# Reading a minibinder's interface with a DUF4274 protein

The target is a DUF4274 domain-containing protein from Bacillales, and the sequence used here may be a single domain of it. Its binding site spans helices and loops, mixing acidic side chains with hydrophobic ones and exposed backbone.

Target sequence: MKFKQLEAIQLLIEYGVKLDSPQGIQASAWNAARRDPAIADMLLGTKGSVRLQLTEEEQAVVDEILYEESSAKAAAKIRGLDSAVLLHAVVNGYNWDDSPEPMLAACEHPACAEITLLDMVDLLDADYWLEMEEDEVNRSEDGPGYRRLAELLRVQCPIS

Starting minibinder, 93 residues: GLREIDRDTNNAIKEARKDPRYSPEEIRAMRWAFLDMREAYLIYKRRGLSPEEKRELARYLREAVMEEIRRDGGRLAGQIRYFLERFIRELLR

Here is the predicted structure of the unmutated complex.
Amino acid sequence: MKFKQLEAIQLLIEYGVKLDSPQGIQASAWNAARRDPAIADMLLGTKGSVRLQLTEEEQAVVDEILYEESSAKAAAKIRGLDSAVLLHAVVNGYNWDDSPEPMLAACEHPACAEITLLDMVDLLDADYWLEMEEDEVNRSEDGPGYRRLAELLRVQCPIS
Amino acid sequence: GLREIDRDTNNAIKEARKDPRYSPEEIRAMRWAFLDMREAYLIYKRRGLSPEEKRELARYLREAVMEEIRRDGGRLAGQIRYFLERFIRELLR
């Protein structure tokens, strides 16, 4: 039955149906994505994936992470997630002027989808940090953390 | 550049959430519009876009963001539109 579910989702994507509606078959697809990395990768790779339409409860979880003032608490909340969809929403909503610590937790999270890692590479501008001289990296409090994140992303997502 | 605009939009959402004058619907519209812009930024970063492809991306983005503004933009509509036009200008540069 899993193969038929994936085929149905693929057909809906090809007809341009928004998969993040909270009703009907779209709500079922998002429920499946929360527990199945293959379905999560498929949904997150669609043109509409950045526009995740979360339930009010899901949005509240994401907002508690995104607007948590303590970077250590935000990272702990990220580690407690078990949903690729919510993790993707956190990464895509994150203010990349903030501490690297929550995004380090996201990068290392076992549920983090490949497309989410690719988004992090681009949002961080990983090459900028990788090419920077070490003494320049160390001039800011967050520089070493951003450099480390860029290094982890290179290992985990070696896309050329 | 587009990176600075992306960062500015995230700061704008953070500040708007703190202001009790804006409704949850208005904040949601701003968030959706800025996520559309972030998607366009990621497309731009991942692909070498021809001038025609940039114009197509800009038309798509404008349509999507203007729909959010019409639906629930409210008092934030002007600010959302300001960032949209900044983004499109930079994309098409």
């Amino acid at each position: 039955m899993k193969f038929k579910q994936l085929e149905a989702i693929q057909l809906l994507i090809e007809y341009g149906v928004k998969l993040d509606s909270p009703q009907g078959i779209q709500a079922s697809a998002w429920n499946a994505a929360r527990r199945d990395p293959a379905i999560a990768d498929m949904l997150l790779g669609t043109k509409g994936s950045v526009r995740l339409q979360l339930t009010e409860e899901e949005q509240a979880v994401v907002d508690e992470i995104l607007y948590e003032e303590s970077s250590a608490k935000a990272a702990a909340k990220i580690r407690g997630l078990d949903s690729a969809v919510l993790l993707h929403a956190v990464v895509n909503g994150y203010n990349w002027d903030d501490s690297p610590e929550p995004m380090l937790a996201a990068c290392e999270h076992p549920a983090c989808a490949e497309i989410t890692l690719l988004d992090m590479v681009d949002l961080l501008d990983a090459d900028y940090w990788l090419e920077m001289e070490e003494d320049e990296v160390n001039r800011s409090e967050d520089g070493p953390g951003y450099r480390r994140l860029a290094e982890l992303l290179r290992v985990q997502c070696p896309i050329s | 550049g587009l990176r600075e605009i992306d960062r500015d939009t995230n700061n704008a959402i953070k500040e708007a959430r703190k202001d009790p004058r804006y409704s949850p619907e208005e904040i949601r519209a701003m968030r959706w519009a800025f996520l559309d812009m972030r998607e366009a930024y990621l497309i731009y970063k991942r692909r070498g876009l021809s001038p025609e492809e940039k114009r197509e991306l800009a038309r798509y983005l404008r349509e999507a963001v203007m729909e959010e503004i019409r639906r629930d933009g409210g008092r934030l509509a002007g600010q959302i539109r300001y960032f949209l036009e900044r983004f499109i200008r930079e994309l098409l540069r």

All structures and binding changes described here come from computation, not experiment. Each trial edits the best design so far, called the reference, and edits carry forward only when a variant replaces it.

## 1. N10D and I13F

Problem: What happens with an acid and an aromatic ring in the binder's first helix?

Solution: N10D with I13F is predicted to be highly damaging. In the reference, binder N10 rests against target N95, and binder I13 grazes target Y67. The variant cannot be placed reliably. Added negative charge may suit this acidic site poorly, but either edit could be responsible.

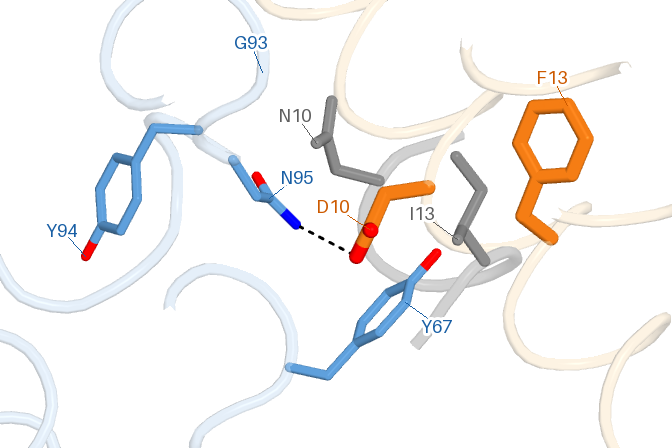
N10D and I13F near target Y67 and N95, with old side chains gray, new ones orange and target residues blue. In every panel, a dashed line is a polar contact in that particular model; a bond that most other predictions lack is treated as absent in the text.

## 2. L35F and D36E

Problem: How do two larger side chains fare in helix 2?

Solution: L35F and D36E are predicted to be tolerated, leaving the reference in place. Binder D36's salt bridge to target R51 disappears, while position 35 goes from brushing target N92 to packing against R51. The loss and gain may offset each other in the shifted pose.

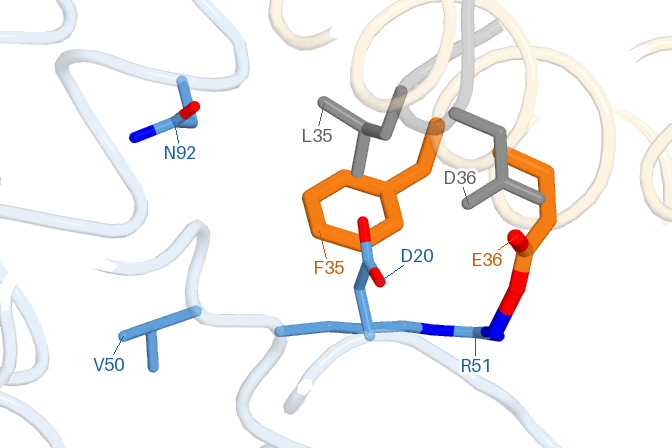
L35F and D36E with target R51 and N92.

## 3. R7T

Problem: What does swapping a helix 1 arginine for threonine do?

Solution: By the model, R7T is about as likely to bind, and it is set aside. The pose shifts, and threonine still touches target D97 without arginine's salt bridge, suggesting that this charge pair is dispensable here.

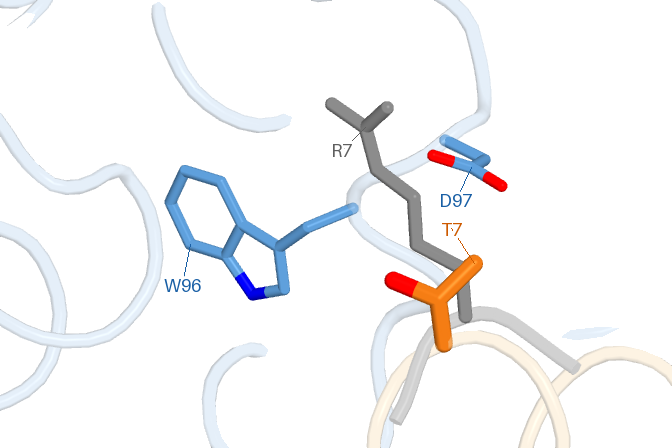
R7T beside target W96 and D97.

## 4. K14V

Problem: How does valine compare with lysine in helix 1?

Solution: K14V is predicted to be damaging. Binder K14 only skims target Y67 and D98, yet the variant has no dependable pose. Those light contacts explain little, though lost positive charge or valine's weaker helix preference could matter.

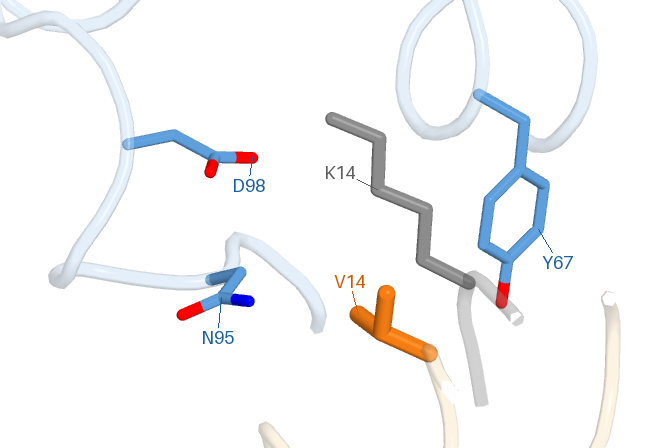
K14V near target Y67, N95 and D98.

## 5. R31M and R38Q

Problem: What if two helix 2 arginines become neutral?

Solution: The model finds R31M with R38Q far less likely to bind. Binder R31 originally meets target Q59 and forms a salt bridge with D63. Binder R38 hydrogen-bonds to the backbone of target N92 and Y94 and lies against L123. Losing these interactions could explain the variant's uncertain placement, although neither edit is isolated.

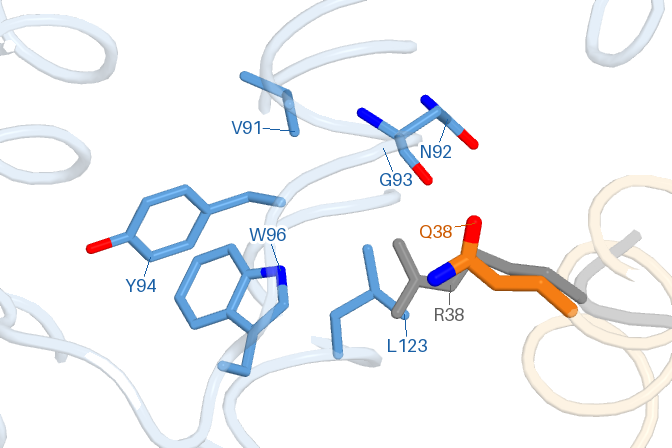
R38Q, laid onto the earlier pose, with target N92, Y94 and L123.

## 6. N10E and L42G

Problem: What follows from glutamate in helix 1 and glycine in helix 2?

Solution: Together, N10E and L42G are predicted to be severely damaging. No convincing complex emerges to replace one where binder N10 meets target N95 and binder L42 meets target D122 and L123. Charge repulsion, lost packing and a glycine-loosened helix are all plausible causes.

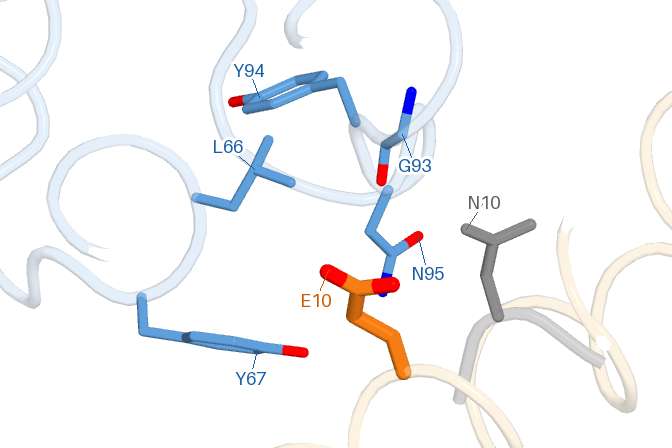
N10E near target Y67, G93 and N95.

## 7. W32Y

Problem: Does the choice of aromatic ring matter at this helix 2 position?

Solution: W32Y is tolerated in the prediction, and the reference stays. Although the pose moves, tyrosine lies against target R51 as tryptophan does. Either flat ring can plausibly accommodate arginine's charged end.

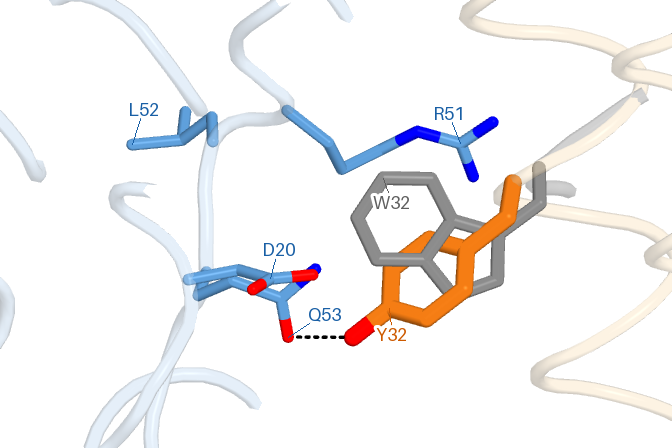
W32Y beside target R51 and L52.

## 8. L42Y

Problem: How does tyrosine fare in place of leucine in helix 2?

Solution: L42Y makes the design much less likely to bind, by the model. Leucine fits against target D122 and L123, whereas the tyrosine variant finds no reliable pose. The larger, rigid ring may not fit that space.

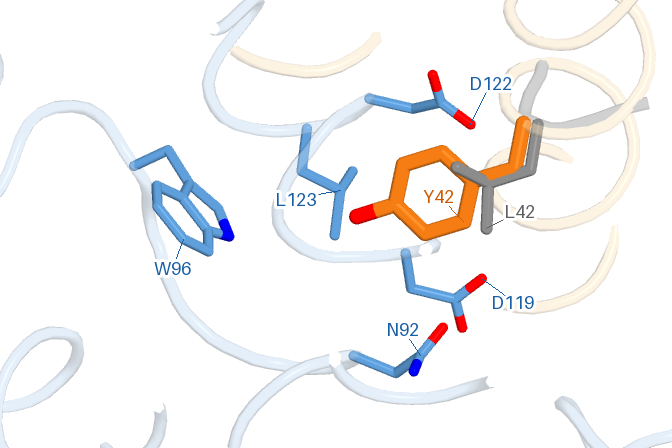
L42Y, laid onto the earlier pose, with target D119, D122 and L123.

## 9. R47Y

Problem: What does tyrosine do in the loop after helix 2?

Solution: R47Y is predicted to be advantageous, and this variant becomes the reference. The pose shifts, but neither residue touches the target consistently, so direct contacts do not explain the gain.

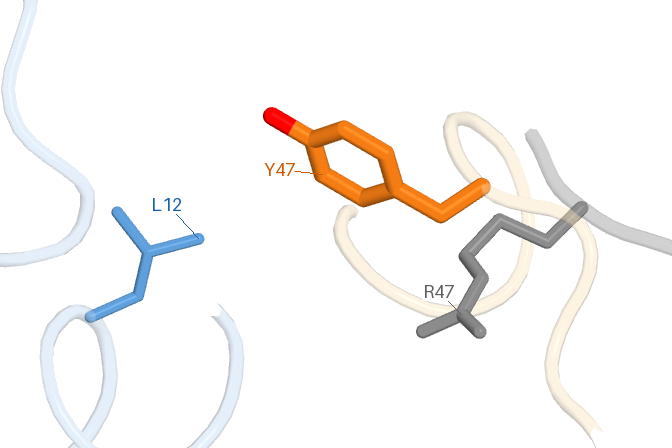
R47Y shown with target L12.

## 10. L42A

Problem: What if leucine in helix 2 shrinks to alanine?

Solution: The prediction for L42A is strongly damaging. In the current reference, binder L42 sits against target D119 and L123, while the variant's placement is uncertain. Alongside the tyrosine and glycine variants, this suggests a need for a hydrophobic side chain of leucine's size.

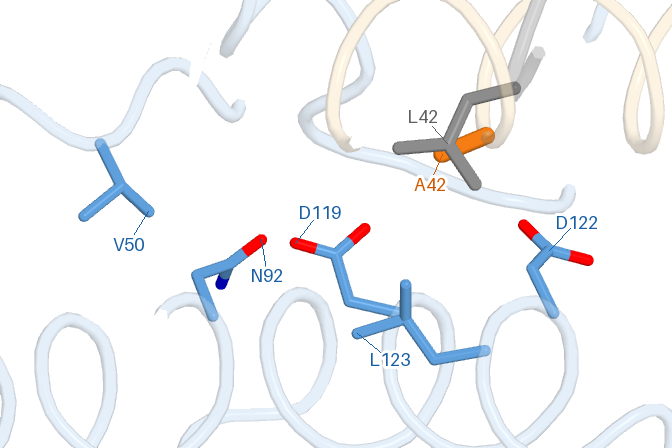
L42A near target D119, D122 and L123.

## 11. N10F

Problem: How does phenylalanine compare with asparagine in helix 1?

Solution: By the model, N10F is far more likely to bind, and it joins R47Y in the reference. The ring keeps asparagine's contact with target N95 and adds G93. Glycine leaves backbone exposed, which may give a broad, flat side chain room to settle.

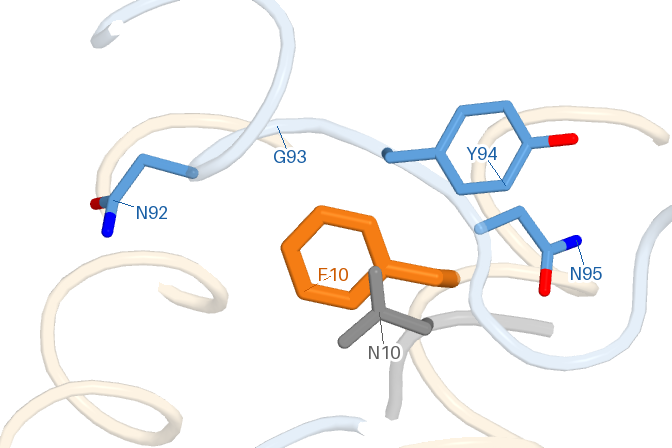
N10F beside target G93, Y94 and N95.

## 12. R31Q

Problem: What happens when glutamine replaces a helix 2 arginine?

Solution: R31Q is predicted to be tolerated but is not kept. Hydrogen bonding moves from target Q59 to D63 and Y67. As the pose shifts, binder F10 and K14 gain contact with target Y67, while binder R3 loses its salt bridge to target D125 and binder R7 leaves target W96. These exchanges appear to balance.

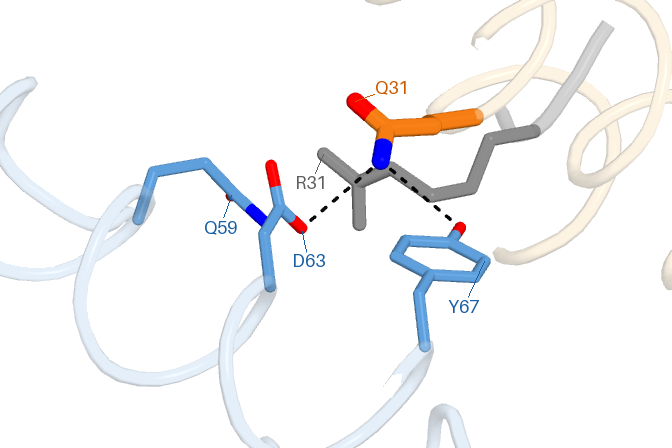
R31Q with target Q59, D63 and Y67.

## 13. W32N and F34R

Problem: What comes of making two helix 2 aromatics polar?

Solution: W32N with F34R is predicted to be advantageous, and both enter the reference. Position 32 gives up packing against target R51 and L52. Position 34, previously without a stable contact, now touches target G93 and hydrogen-bonds to the backbone of G93 and Y94.

Arginine is a good donor to backbone carbonyls, which may explain the gain. However, the edits are not separated, and the shifted pose also brings binder F10 against target L66 and rearranges the contacts of binder R3 and R7.

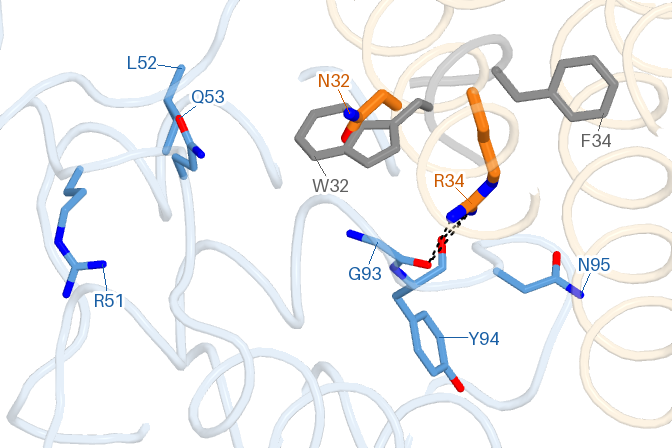
W32N and F34R with target R51, L52, G93 and Y94.

## 14. R71K

Problem: Does exchanging one positive residue for another matter in helix 3?

Solution: R71K is neutral in the prediction, so the reference stands. The pose shifts and a glancing contact with target P22 vanishes, suggesting that it contributes little.

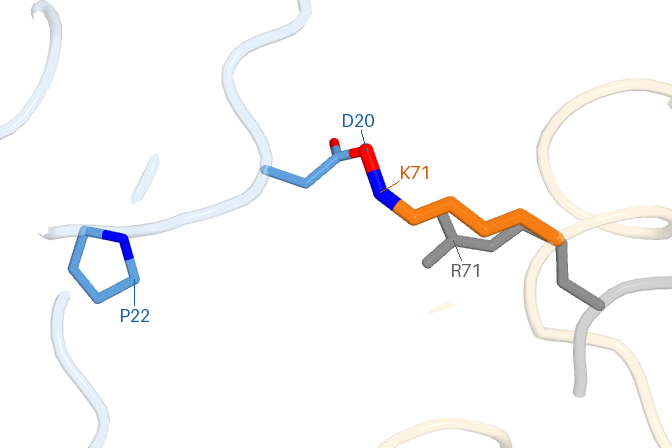
R71K near target D20 and P22.

## 15. L49Y

Problem: What if a loop leucine after helix 2 becomes tyrosine?

Solution: The model treats L49Y as tolerated, and it is not carried forward. Neither side chain holds a lasting contact with the target, consistent with the unchanged outcome.

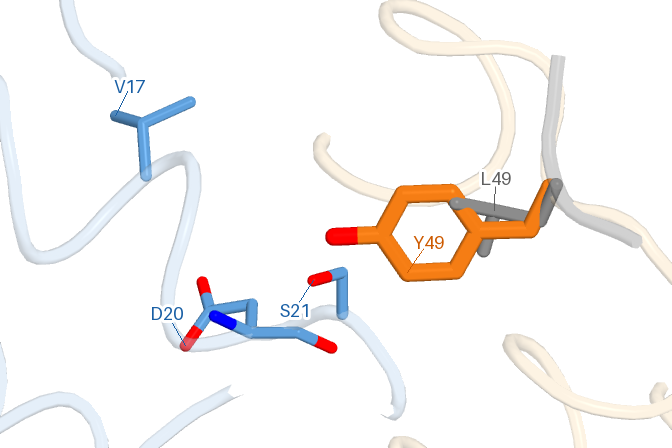
L49Y, with the old binder laid onto the new pose, and target V17, D20 and S21.

## 16. I13F and A64R

Problem: How do phenylalanine in helix 1 and arginine in helix 3 fare together?

Solution: I13F with A64R is predicted to be highly damaging. Binder F13 packs against target Y67, which isoleucine only grazes. Binder A64 has no stable contact, but R64 puts positive charge near target R51. Binder R31 also trades its hydrogen bond to target Q59 for a salt bridge with D63. Repulsion is a plausible cause, although I13F appears in both this damaging pair and trial 1 and cannot be cleared.

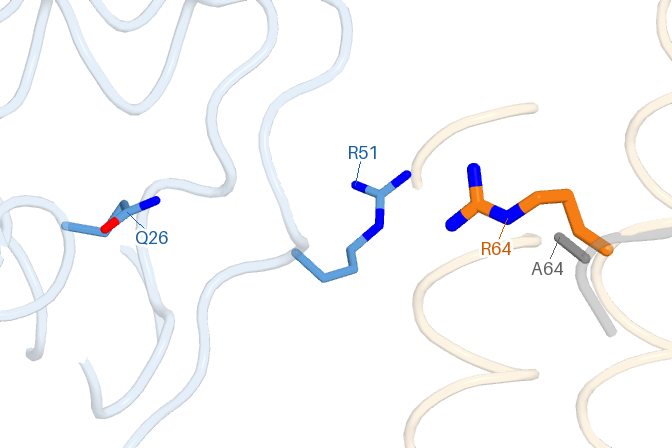
A64R near target Q26 and R51.

## What this target wants

The best design is the trial 13 variant, carrying N10F, W32N, F34R and R47Y. By the model, it is far more likely to bind than the start, and its interface is confidently predicted.

Final sequence: GLREIDRDTFNAIKEARKDPRYSPEEIRAMRNARLDMREAYLIYKRYGLSPEEKRELARYLREAVMEEIRRDGGRLAGQIRYFLERFIRELLR

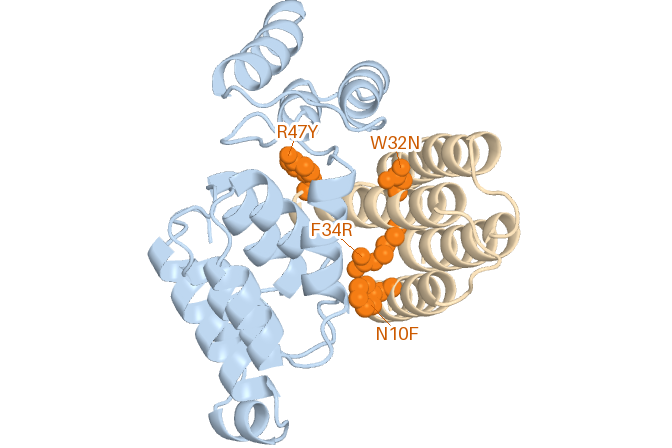
The final complex, with the target pale blue, the binder pale orange and side chains that differ from the start as orange spheres.

The predictions favor an aromatic ring at binder position 10, against target L66, Y67 and N95, and leucine at 42, against target D119 and L123. Binder arginines at 3, 34 and 38 supply hydrogen bonds to target backbone. Around them, positive side chains meet the target's acids: binder K14 pairs with E69, R17 with D63, K45 with D125, and R46 with D119 and D122. Most of these polar roles are read from the modelled structure without an isolating edit.

Binder positions 7, 31, 32, 49 and 71 accept some variation, and tyrosine is favored at 47 for unclear reasons. The predictions argue against much smaller or bulkier residues at 42 and valine at 14. Less certainly, because the edits are paired, they also discourage acids at 10, neutralizing R38, and placing positive charge beside target R51.